# A minibinder against an RCK domain of Yersinia pestis

The target was the RCK C-terminal domain of YpAngola_A3793, a putative transport protein from Yersinia pestis bv. Antiqua. Its binding site consisted mainly of β-strands, bordered by loops and a short stretch of helix, and mixed aliphatic side chains with polar and charged ones.

Target sequence: AFDSSYGQNRELLQTMNVAVRNPNLHGLSVQDVPLLNSDEVVCSRLKRGDLLMVPMPATVIEIGDYLHLVGQRDALEKVRLVVGE

Starting design, a helical minibinder of 65 residues: SSEAAMNAIFNSDKLSEASIRRQARMLYKKGLDADEIFERMRPLEPESQLRELRRIIRRFVRENQ

This is the structural model for those sequences.
Amino acid sequence: AFDSSYGQNRELLQTMNVAVRNPNLHGLSVQDVPLLNSDEVVCSRLKRGDLLMVPMPATVIEIGDYLHLVGQRDALEKVRLVVGE
Amino acid sequence: SSEAAMNAIFNSDKLSEASIRRQARMLYKKGLDADEIFERMRPLEPESQLRELRRIIRRFVRENQ
């Protein structure tokens, strides 16, 4: 049985690293960006230069930040398109 | 830098219970139980932290039943 529902790893947690390149996000907090607060994506870590942190809702995003994202692939791709690409 | 190098940097960090709970919530909403959630999340964390990871997941699931 080659049912497409056997695509198990496609629906599992995946990770993605995204550089913040969208200038419209510079200066917004994590809580102000809906794509980072969905039920399908978690921003688990933020790297700014040599600083590695767990972002809080009030953490301010800056151009050049790297975001470590965990979630479903389709949702991660949407975040990548808005945030970095 | 390469994706592998960036992943290594992020994976060297210690657990964040808040981040773990958010990830567990995503899987819990899909119907996974605590053991299934742990198995999905264990590849994302260092071996030395898996006991704490399981503890956080079990507590999260208990709180949300």

All structures and outcomes were computed, and none was tested by experiment. Each trial was compared with the working design, the best variant up to that point.

## The first two helices and the target's strands

Trial 1 combined p.Asn7Ser in helix 1 with p.Ser19Thr in helix 2 and was predicted to be neutral. Binder Asn7 had hydrogen-bonded to target Asn17, while binder Ser19 had rested against target Ser44. Both replacements were small and polar, which may explain the tolerance, but their contacts could not be modelled reliably. The starting design remained the working design.

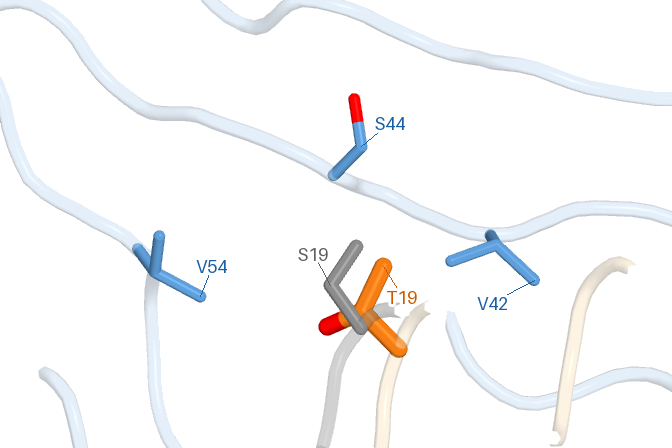
Close-up of p.Ser19Thr, with the old side chain in gray, the new one in orange, and target Val42, Ser44 and Val54 in blue. The close-ups each come from a single predicted structure, whose polar contacts are dashed; the description keeps to bonds found in a majority of the models.

In trial 2, p.Phe10Gln was disfavored by the calculation and set aside. From helix 1, the phenyl ring had lain against target Asn17, Arg45, Lys47, Leu52 and His68. Arginine and lysine have long hydrocarbon stems that can cradle a ring, and polar glutamine probably filled this space poorly, although its placement was uncertain.

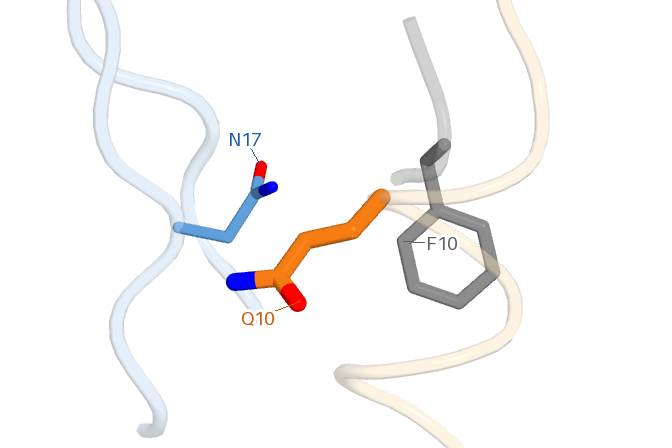
The p.Phe10Gln site and target Asn17, with the old binder overlaid on the new pose.

Trial 3 paired p.Met6Glu with p.Phe10Tyr, and the variant was predicted to bind worse. Binder Met6, a helical turn from Phe10, had touched target Asn17, Lys47 and Tyr66. No dependable pose emerged. Either a charge in place of methionine or a hydroxyl on the ring could have disturbed the packing, and neither mutation was kept.

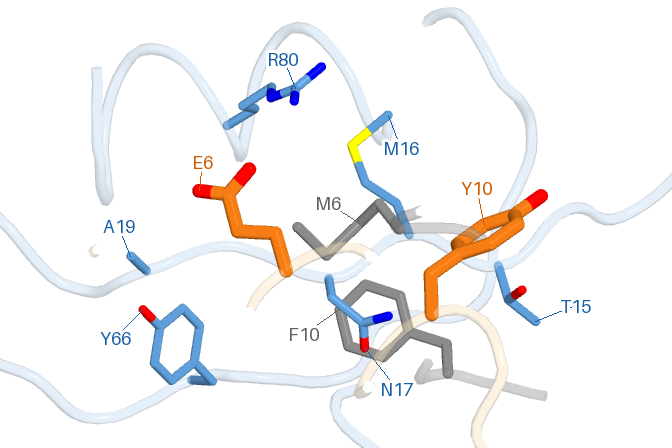
Mutations p.Met6Glu and p.Phe10Tyr near target Thr15, Asn17 and Tyr66, with the old binder superimposed on the new pose.

The modelled interaction also got weaker with p.Phe10Asp in trial 4, and it was discarded. Aspartate might seem a partner for target Arg45 and Lys47, but the model could not settle on an arrangement. A short carboxylate presumably could not replace the broad nonpolar face of the ring.

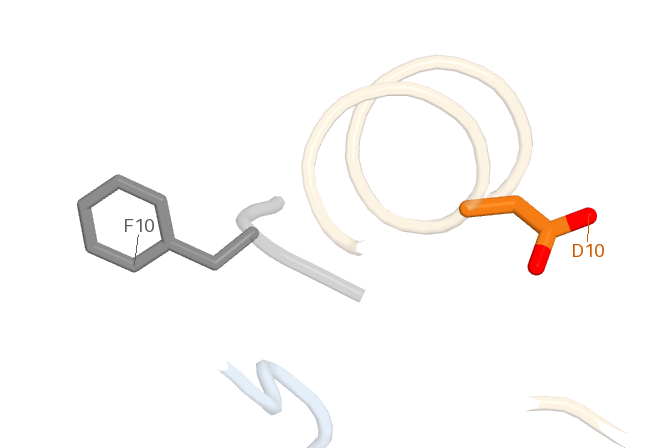
The p.Phe10Asp site, with the old binder laid over the new pose.

Trial 5 introduced p.Asn7Thr and p.Phe10Tyr, leaving the design less likely to bind, by the model. The fate of the hydrogen bond to target Asn17 and of the ring's packing was unresolved. Tyrosine had now appeared in two rejected variants, which cast suspicion on it, though it was never tested alone.

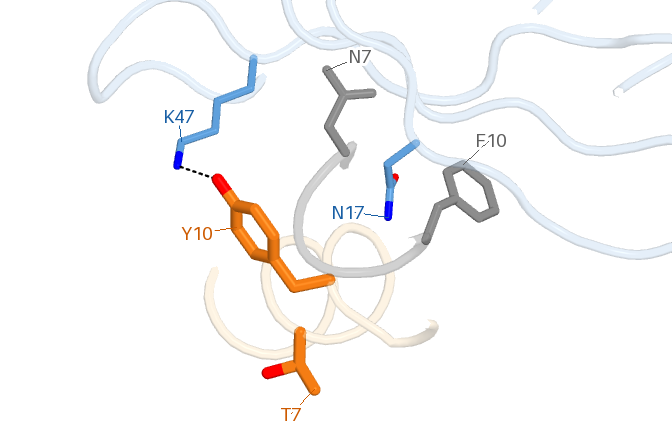
Mutations p.Asn7Thr and p.Phe10Tyr with target Asn17 and Lys47, the old binder overlaid on the new pose.

In trial 6, p.Asn7His with p.Ser19Glu was predicted to be deleterious and was not retained. The original residues had met target Asn17 and Ser44, respectively, and their successors could not be placed with confidence. Since the same positions had tolerated serine and threonine, greater bulk or the new charge may have been responsible.

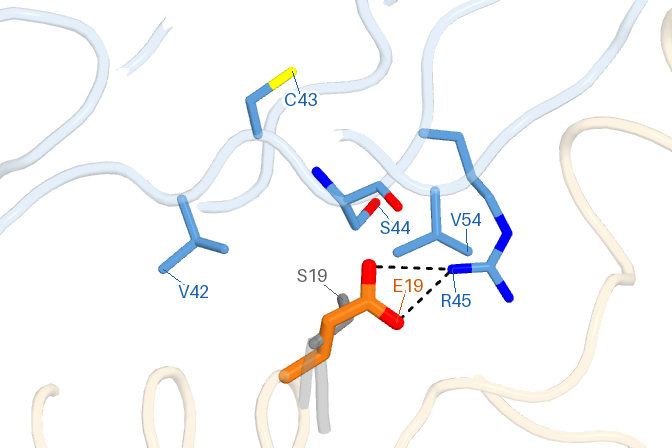
Close-up of p.Ser19Glu with target Val42, Ser44, Arg45 and Val54.

The calculation disfavored p.Gln23Leu in trial 7, so the starting design still stood. Binder Gln23, in helix 2, had leaned on target Val42 and Val70. Leucine would ordinarily suit such neighbors, and without a trustworthy new pose the contacts did not explain the result.

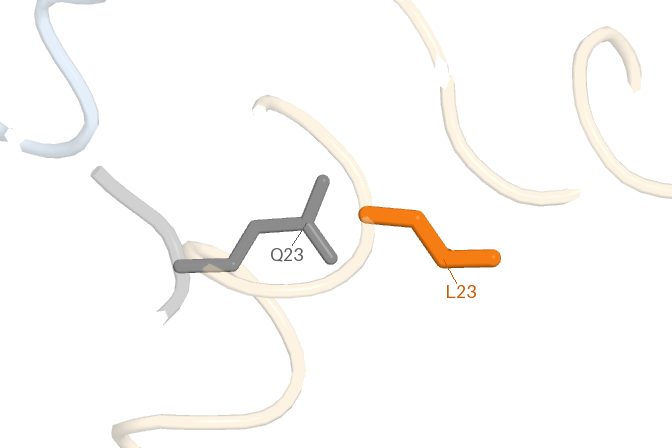
The p.Gln23Leu site, with the old binder superimposed on the new pose.

## The first loop and its flanking helices

Trial 8 combined p.Asp13Val and p.Lys14Pro in the loop after helix 1, and the variant was predicted to bind far better. Binder Asp13 had formed a salt bridge with target Arg45 and touched target Leu52. Valine kept the Leu52 contact and made a backbone hydrogen bond to Arg45. Binder Lys14 had made such a bond before, whereas proline only grazed target Arg45 and Val54. Elsewhere, binder Phe10 gained contact with target Leu46, and binder Arg40 left target Leu12.

Valine plausibly suited the nonpolar Leu52, and proline may have stiffened the loop, but their contributions could not be separated. Both entered the working design.

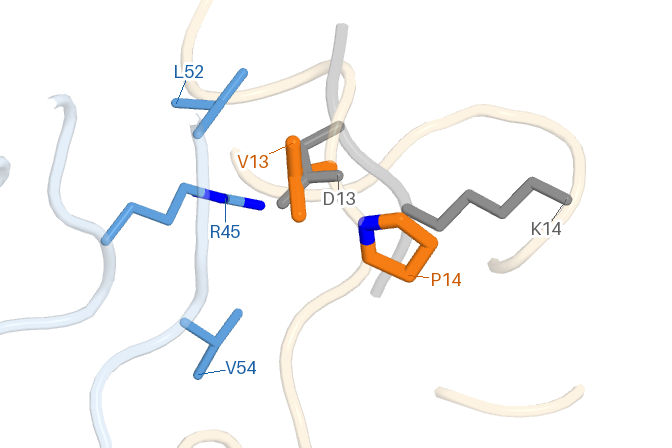
Mutations p.Asp13Val and p.Lys14Pro beside target Arg45, Leu52 and Val54.

With p.Phe10Gln and p.Arg22Glu in trial 9, the modelled interaction got much weaker, and the pair was dropped. Binder Phe10 had by then extended its packing to target Leu46 and Tyr66. Binder Arg22, in helix 2, had lain against target Val42 and hydrogen-bonded to the backbone of target Ser38 and Val41. A glutamate side chain cannot donate such bonds and might be repelled by target Asp39 and Glu40. However, the pose was uncertain, and p.Phe10Gln had already been disfavored alone.

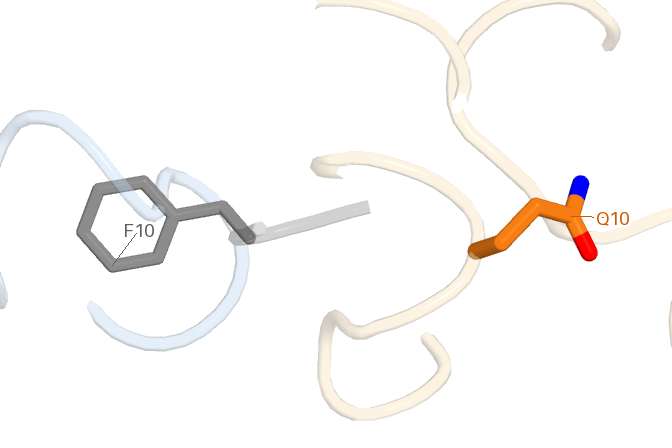
Close-up of p.Phe10Gln, with the old binder laid over the new pose.

Trial 10, p.Asn7Asp, made no appreciable difference to predicted binding and was not adopted. Aspartate, similar in shape to asparagine, preserved the hydrogen bond to target Asn17. The salt bridge between binder Glu45 and target Arg45 disappeared without evident cost.

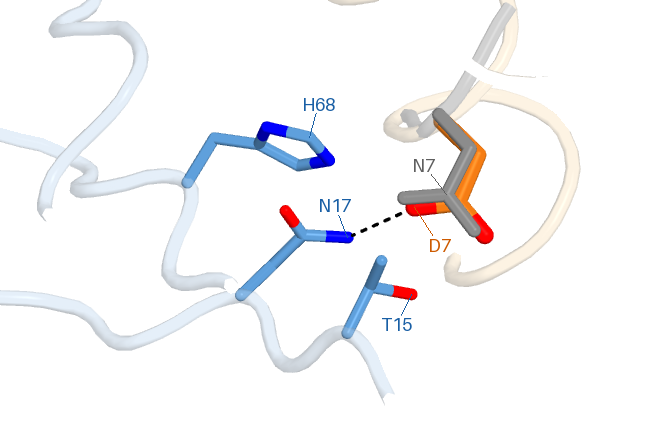
Mutation p.Asn7Asp with target Thr15, Asn17 and His68.

## The second and third helices and the adjoining loop

In trial 11, p.Glu45Ala was predicted to be beneficial and joined the working design. From the loop after helix 3, the glutamate had formed a salt bridge with target Arg45, which alanine scarcely reached. The contacts alone did not account for the gain. One possibility was that the ion pair did not repay the cost of stripping water from a carboxylate.

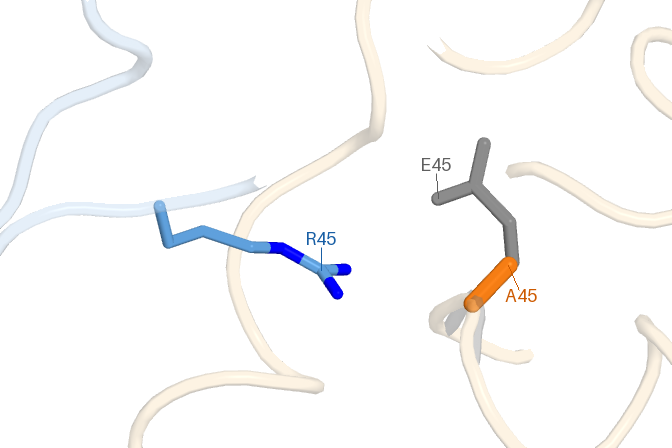
Close-up of p.Glu45Ala beside target Arg45.

Trial 12 tested p.Met26Lys, which made the design far less likely to bind, by the model. Binder Met26, in helix 2, had stretched along target Asp39, Glu40, Val41 and Val42. Despite these acidic neighbors, lysine gave no reliable pose. The position probably called for an uncharged side chain that could lie close against the target, and methionine stayed.

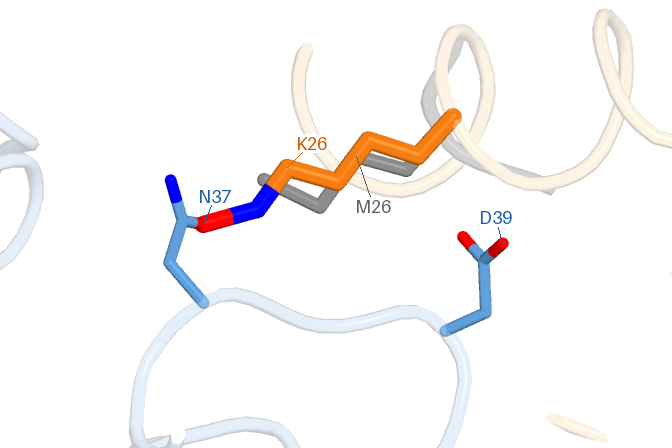
Mutation p.Met26Lys with target Asn37 and Asp39, the old binder overlaid on the new pose.

The calculation was indifferent to p.Met41Leu in trial 13. At this helix 3 position, both side chains merely brushed target Leu13. Binder Met6 gained contact with target Lys47, as did binder Lys30 and Leu32 with target Arg10. Meanwhile, binder Gln23 and Met26 lost target Val42, and Met26 also lost target Asp39. These shifts may have offset one another, and the working design was unchanged.

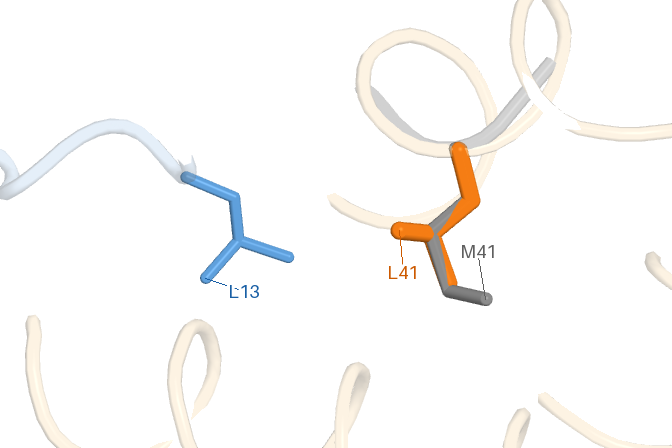
Close-up of p.Met41Leu next to target Leu13.

## The first loop and the start of the second helix

Trial 14 joined p.Val13Leu to p.Ser19Thr, and the variant was predicted to bind worse. The new leucine kept valine's interactions and also reached target Met53 and Val54, while threonine sat more closely on target Val42 and Ser44 than serine had. Binder Arg22 gained target Asn37, but binder Ile9 lost target Leu52, and binder Met26 exchanged target Val41 and Val42 for Gly71. Extra bulk may have shifted the binder on the site. Leucine was the likelier cause, because threonine had been tolerated in trial 1, albeit in another background. Neither was kept.

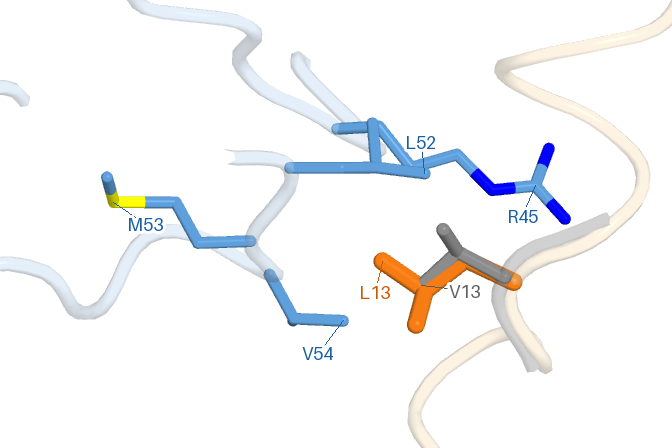
Mutation p.Val13Leu with target Arg45, Leu52, Met53 and Val54.

In trial 15, the loop mutation p.Leu15Asn was slightly favored by the calculation and was carried forward. Leucine had rested on target Arg45, whereas asparagine only skimmed target Ser44 and Arg45. Binder Arg22 gained contact with target Asn37, and binder Leu44 lost target Val70. Asparagine often suits turns, but the contacts offered no clear reason for this small gain.

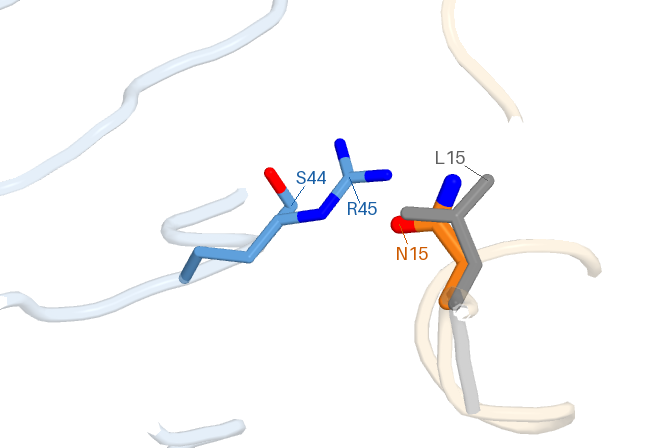
Close-up of p.Leu15Asn with target Ser44 and Arg45.

Trial 16, p.Arg22Lys, was predicted to be neutral, so arginine remained. Lysine kept the contact with target Val42 and the hydrogen bond to the backbone of target Ser38, and it bonded to target Asn37 instead of Val41. Binder Lys30 gained a hydrogen bond to target Gln72, while binder Ile9 lost target Lys47 and Leu52 and binder Met26 lost target Asp39. Either long, positively charged donor apparently served here.

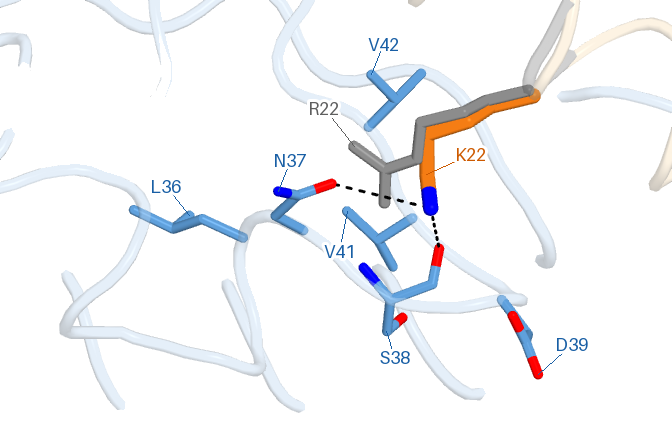
Mutation p.Arg22Lys with target Asn37, Ser38, Val41 and Val42.

## The interface as a whole

The best design was that of trial 15, carrying p.Asp13Val, p.Lys14Pro, p.Leu15Asn and p.Glu45Ala. It was predicted to bind far better than the starting design, and its interface was modelled with confidence.

Final sequence: SSEAAMNAIFNSVPNSEASIRRQARMLYKKGLDADEIFERMRPLAPESQLRELRRIIRRFVRENQ

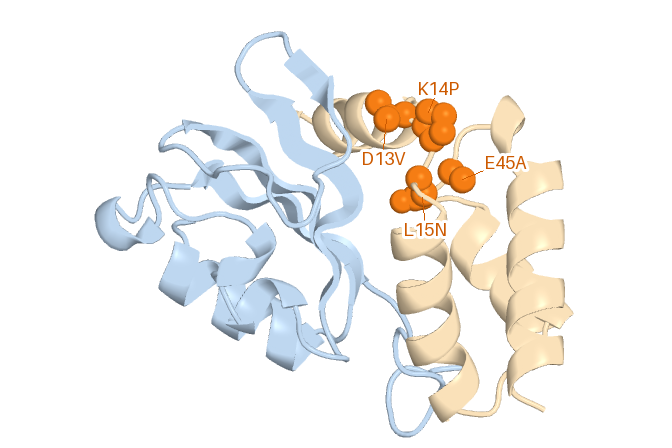
The final complex, with the target in pale blue, the binder in pale orange and the side chains that differ from the start as orange spheres.

The predictions favored a binder with phenylalanine at position 10, set among target Arg45, Lys47, Leu52 and His68, and methionine at 26, along target Asp39 to Val41. They preferred valine and proline together at binder positions 13 and 14, with a backbone hydrogen bond to target Arg45. Alanine was favored over glutamate at binder position 45, and asparagine slightly over leucine at 15. In helix 2, arginine or lysine at 22 supplied hydrogen bonds to the target backbone, and glutamine was preferred to leucine at 23.

The changes to avoid, by the model, were polar or charged replacements for binder Phe10, lysine at 26 and probably extra bulk at 13. Matching the target's charges was an unreliable guide: the two largest predicted gains each came with the removal of an acidic side chain that had paired with target Arg45.